Biochemist: Which surface of the target does the binder cover?

Structural biologist: The target is a response regulator receiver protein from Hirschia. The binder, a nanobody, covers its N-terminal stretch and a patch formed by a loop and a strand from later in the chain. Structures and binding effects alike are computed by a model that judges the interface, not measured.

Biochemist: Here is the target sequence: MIEKFEAPKRDPKNQQLLIYSENIELVRMQRDMLKPYGVRNIVSATSPDEMMEQSAVHSMGTILVNGSSRVDPRKIISALRNEEKVRDPFAQVFFVTGSSSAQLINMIVRSGYDGILCLPFSRARLWKTIERMSETQRQFVRVGDYFGPDRRTAPAATPPKTEERRKEELLKKMGQQSQKAG

And the starting nanobody: QVQLVESGGGLVQAGGSLRLSCAASGRTSSIKTMGWFRQAPGKEREFVAAIVVSVGATYYADSVKGRFTISRDNAKNTVYLQMNSLKPEDTAVYYCAAMPSLRGLQLPERYDYWGQGTQVTVSS

Folding the sequences together gives this model.
């Protein structure tokens, strides 16, 4: 049985936002990038346990997950989509990475993240990405053990051409536009 | 332990609108989902809509999507079903239901608590 949800829209400035990174300088940078846009409710975490503790206490509207070689991003999103562990399993979750291989992008898309942000990006691009997603009606599905954005119409219906084109197709599927240029 | 009371049913002409309310009382802190089901004479109880009350995520049966809107007021522990563009086939007893899970939203057997029902009749 497939359950389909209309995930709630968010107020981009007033929602609770969490920045997760093992690198505190990335947390500071991303907090500073959002400051000019009036985002008032930002918490941070430097470990998966801290991220989960914060997500159990606060109803997160948006979560920025900075990639790390130490932690499997599939395990992170599985925990963030678990209604027994977090207050809001419908948070818009963005994976932030300096790596943009098609293999990574495809894995992120299919594991339940709402989007991917490829470094480097401007503060305007970061904000616009959050703002647009917050105001979009997101469709979530529960299929077997998967709970998250509806990805059943993934790019597999279009034959891949080149690595660059495959990356572009995957980013379009997640709603990410032109981030590769940075 | 949880009591559900529906209101707002009645008679309306096709194309009209009604708003149903479901007030929850008792030990409501464990409730994650509230939903609406309907049952026409001689038919099985049919899923209409559900809402995850803590966050506001919604799910609709295909037959009502675009016409019905489920919403919540957590301060009052009340869920609403706004029914627009009503059709004679929407005629049924509408039941409010609640459960401590967000799995199986369209399955009546998953819901622990039920209201007594409110009649909605749509005349042509």

With residues numbered sequentially along each chain, without an antibody scheme, how do the two meet?

Structural biologist: In CDR2, T58 makes a backbone hydrogen bond with target E6, Y59 lies against target E3 and K4, and V55 and A57 rest on target F90. In CDR3, the backbones of G104 and L105 bond to target E3, while L102 and R103 reach target E83 and R142, respectively. Each trial is compared with the reference, the best design so far.

Biochemist: What does the first trial, L107I in CDR3, do?

Structural biologist: It is expected to leave binding about the same, so the reference stays. Leucine rests against target M1, whereas isoleucine makes no lasting contact. That touch at the tip of the target chain seems to contribute little.

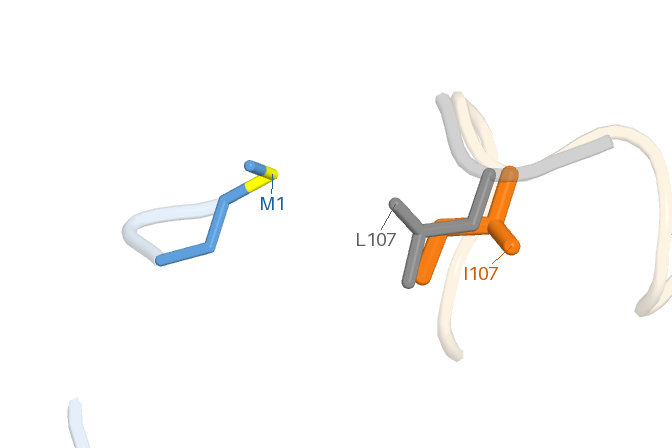
L107I near target M1, with the old side chain gray, the new one orange and target residues blue. These views use one predicted model apiece and draw its polar contacts as dashes; only those that persist from model to model count as bonds in the text.

Biochemist: And L102V, in the same loop?

Structural biologist: That is expected to hurt badly. Leucine lies against target E83, but with valine the model cannot place the binder confidently. Valine is shorter and branches next to the backbone, which might spoil the fit, though there are no reliable contacts to check.

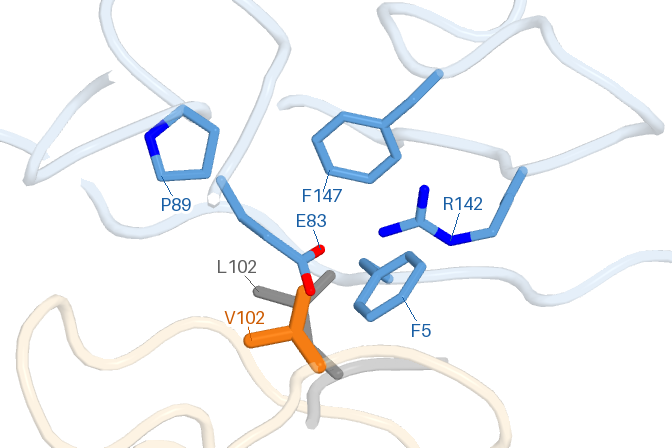
L102V with target F5, E83, P89, R142 and F147.

Biochemist: What about T58V in CDR2?

Structural biologist: T58V is expected to help, and it joins the reference. The backbone hydrogen bond to target E6 remains, and valine now also nestles against that residue. Replacing a hydroxyl with a methyl keeps the branched shape and probably suits the nonpolar stem of the glutamate.

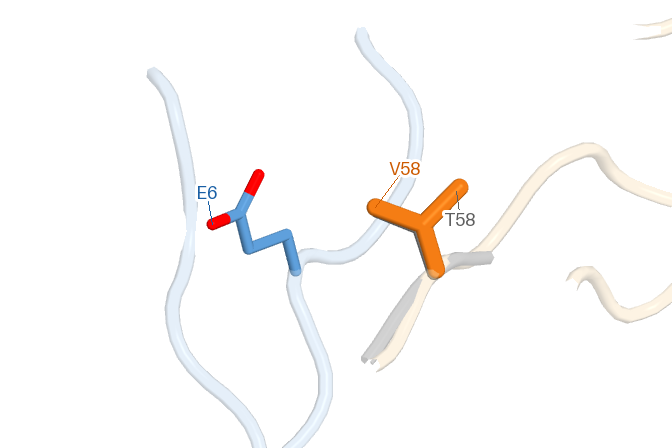
T58V beside target E6.

Biochemist: How does V52F, also in CDR2, fare?

Structural biologist: It is expected to hurt. Valine has no persistent contact here, and phenylalanine reaches target F90. However, binder Y60 loses target E6 and binder Q106 loses target M1. The ring may shift the binder, costing more than the aromatic contact repays.

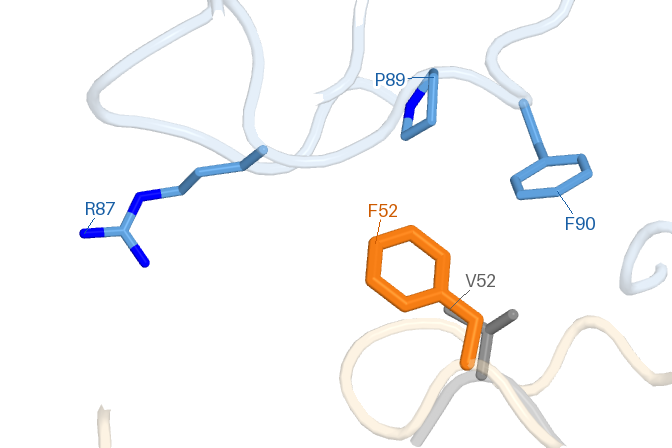
V52F with target R87, P89 and F90.

Biochemist: What happens with L102R?

Structural biologist: A large loss is expected. Arginine lies against target E83 as leucine does, but no salt bridge appears, and binder Y59 and Q106 come away from target E3 and M1. A nearby acid evidently does not guarantee a place for a long, charged side chain.

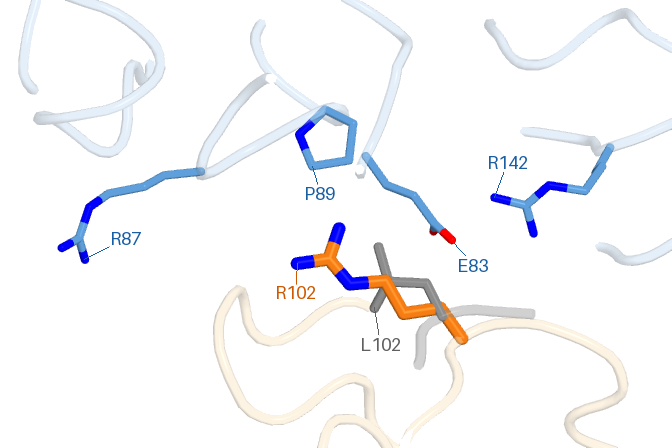
L102R with target E83, R87, P89 and R142.

Biochemist: And V58N?

Structural biologist: That is expected to hurt a great deal. Asparagine keeps the backbone bond to target E6, but loses valine's close fit against it, and binder Y60 loses E6 too. A polar amide seems a poor substitute for a compact nonpolar group here.

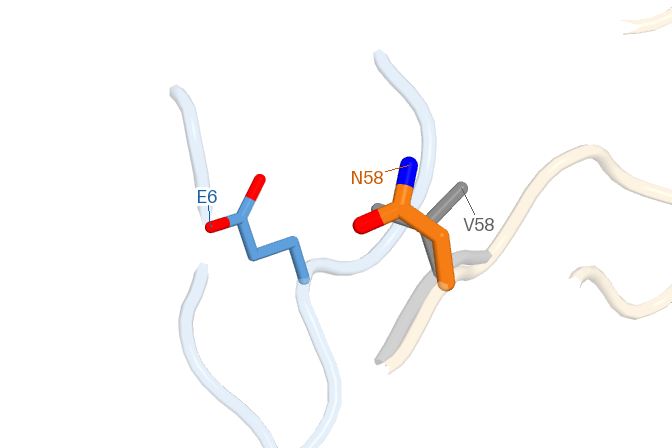
V58N beside target E6.

Biochemist: What comes of S54E in CDR2?

Structural biologist: This mutation is expected to help and is carried forward with T58V. Serine only grazes target R87, whereas glutamate forms a salt bridge with it. The added reach and negative charge are the likely reasons.

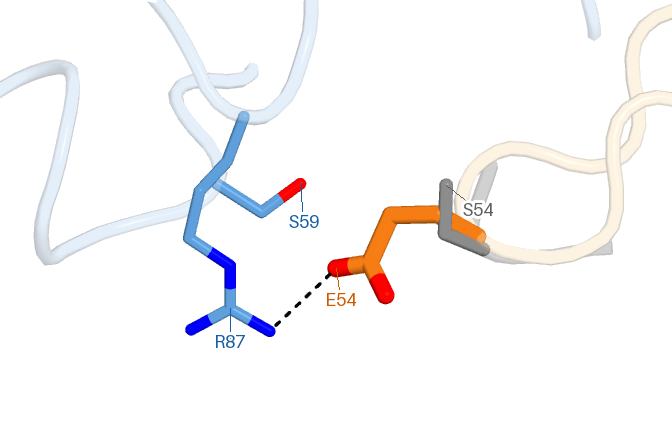
S54E with the target's S59 and R87.

Biochemist: And M99T in CDR3?

Structural biologist: It is expected to help, so it enters the reference too. Neither methionine nor threonine has a stable contact with the target. Elsewhere, binder Y59 gains contact with target F5, while binder K65 loses a salt bridge to target E6. The loop may settle differently, but the contacts do not clearly explain the gain.

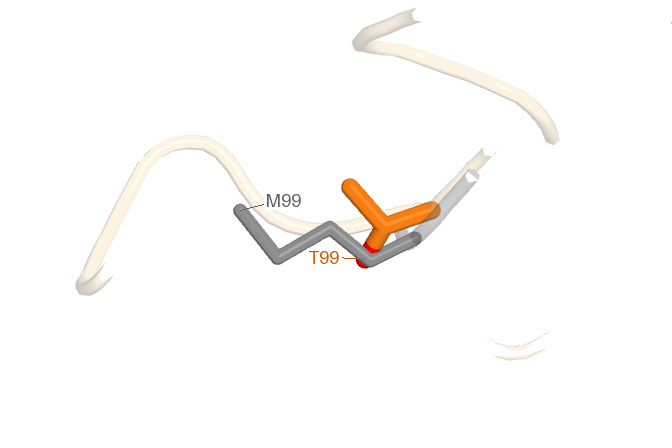
M99T, with no target residue close enough to draw.

Biochemist: What does V58S do?

Structural biologist: Serine is expected to hurt. The backbone bond to target E6 survives again, but the side-chain packing goes. Threonine, asparagine and serine all make that bond and all trail valine, which suggests that its nonpolar contact makes the difference.

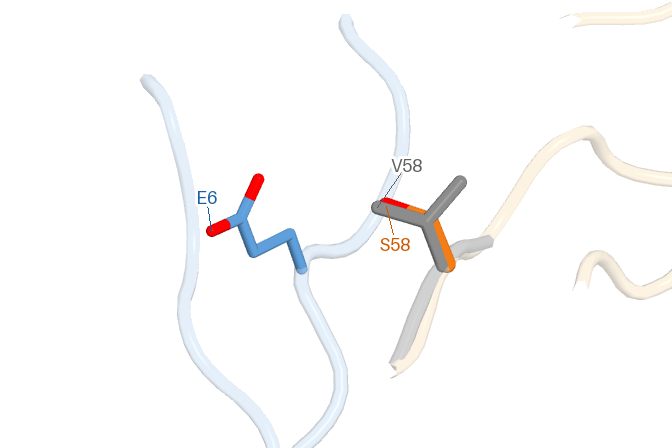
V58S beside target E6.

Biochemist: How about R103Q in CDR3?

Structural biologist: It is expected to hurt binding. In the current reference, arginine forms a salt bridge with target E83 while lying against the similarly charged target R142. Glutamine keeps the R142 contact and removes the repulsion, and the backbone of binder L102 gains a hydrogen bond to E83. The lost salt bridge apparently outweighs both benefits.

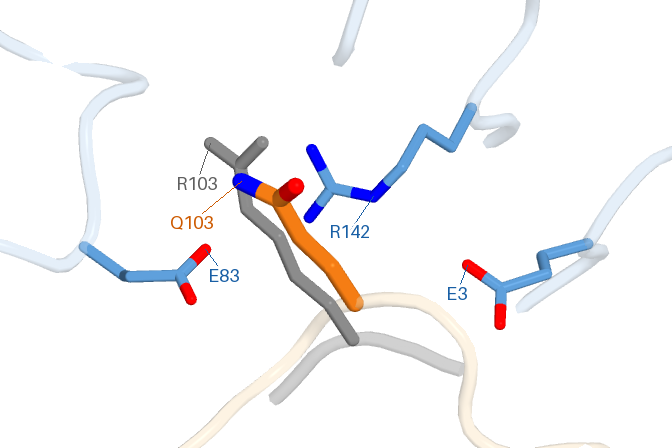
R103Q with target E3, E83 and R142.

Biochemist: What is the prediction for V52P?

Structural biologist: It is expected to hurt severely. Valine by now just brushes target F5 and F90, yet proline leaves the complex without a dependable predicted arrangement. Proline restricts the backbone and lacks an amide hydrogen, so it may distort CDR2. Together with the phenylalanine result, this suggests that valine helps position the loop.

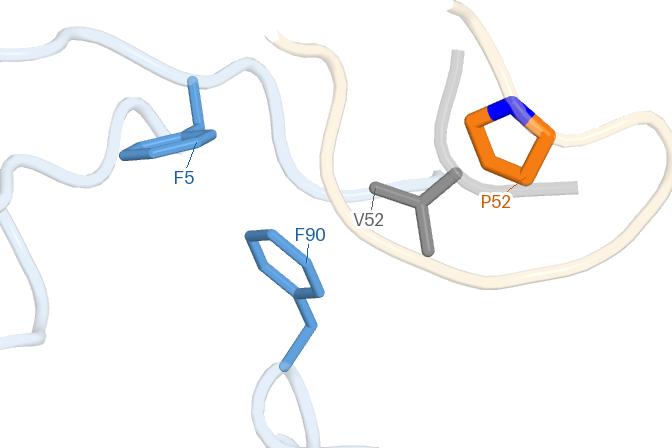
V52P with target F5 and F90.

Biochemist: And L102G?

Structural biologist: Glycine is expected to hurt. Leucine's packing against target E83 dwindles to faint contact with E83 and R142, and binder Y60 loses target E6. Leucine's particular size and shape seem to matter, although the contacts do not explain why glycine costs less than valine or arginine.

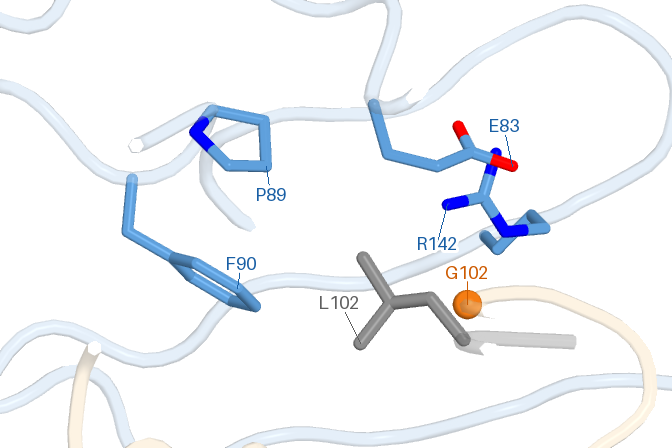
L102G with target E83, P89, F90 and R142.

Biochemist: What about Y59F in the binder's CDR2?

Structural biologist: No real change is expected, and the reference keeps tyrosine. Tyrosine lies across target E3, K4 and F5, and phenylalanine retains E3 and F5. The ring probably does the useful work, with little owed to the hydroxyl or the K4 contact.

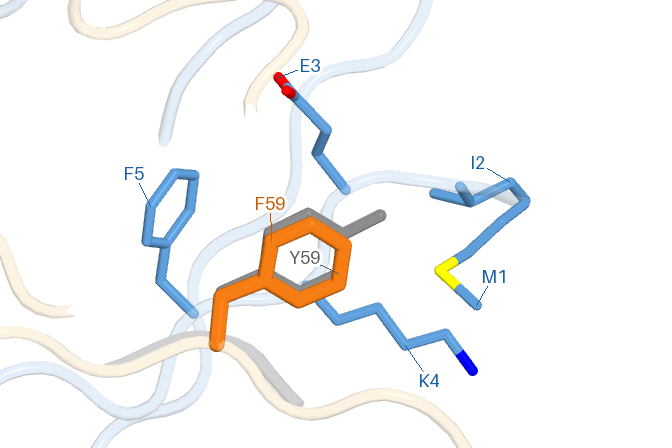
Binder Y59F with target M1, I2, E3, K4 and F5.

Biochemist: How does G56W in that loop turn out?

Structural biologist: It is expected to hurt. Glycine and tryptophan both only skim target E6 and P8, so the bulk adds no packing. The contacts leave the loss unexplained, though the turn may need glycine's backbone freedom.

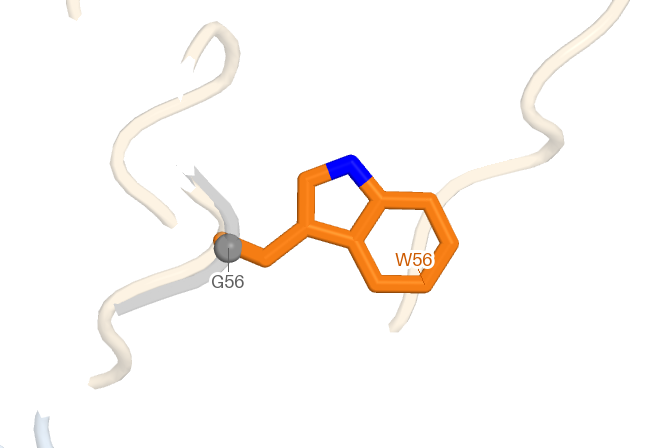
G56W, with no target residue close enough to draw.

Biochemist: And G104I in CDR3?

Structural biologist: Isoleucine is expected to hurt here. It keeps glycine's backbone hydrogen bond to target E3 and adds nothing new. No lost contact accounts for the result, but a branched side chain could strain the loop.

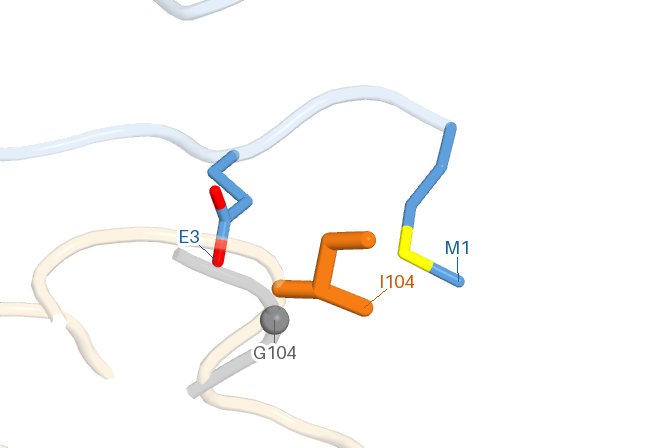
G104I with target M1 and E3.

Biochemist: Which design comes out best overall?

Structural biologist: The one carrying S54E/T58V/M99T. It is expected to bind far better than the starting nanobody, and its interface is predicted with confidence.

Its sequence is: QVQLVESGGGLVQAGGSLRLSCAASGRTSSIKTMGWFRQAPGKEREFVAAIVVEVGAVYYADSVKGRFTISRDNAKNTVYLQMNSLKPEDTAVYYCAATPSLRGLQLPERYDYWGQGTQVTVSS

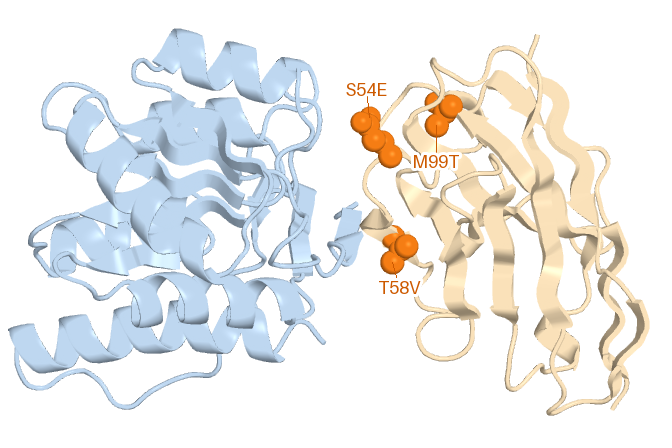
The final complex, with the target pale blue, the binder pale orange and side chains that differ from the start as orange spheres.

Biochemist: So what does this target want from a binder?

Structural biologist: The predictions favor backbone hydrogen bonds along its N-terminal strand, from binder position 58 to target E6 and from binder G104 and L105 to target E3. Around those, they favor valine at binder 58 and an aromatic ring at binder 59, across target E3 and F5. Binder V55 and A57 cover target F90, and binder L105 and Y60 rest on target F5 and E6, though none of these is varied.

On the neighboring patch, they favor glutamate at binder 54 for target R87, and both leucine at 102 and arginine at 103 for target E83, even with target R142 close by. Binder K32 in CDR1 also bonds to that glutamate's backbone. Away from the interface, threonine is preferred to methionine at binder 99.

They argue against polar side chains at binder 58, phenylalanine or proline at 52, valine, arginine or glycine at 102, neutralizing 103 with glutamine, and bulk in place of the glycines at 56 and 104.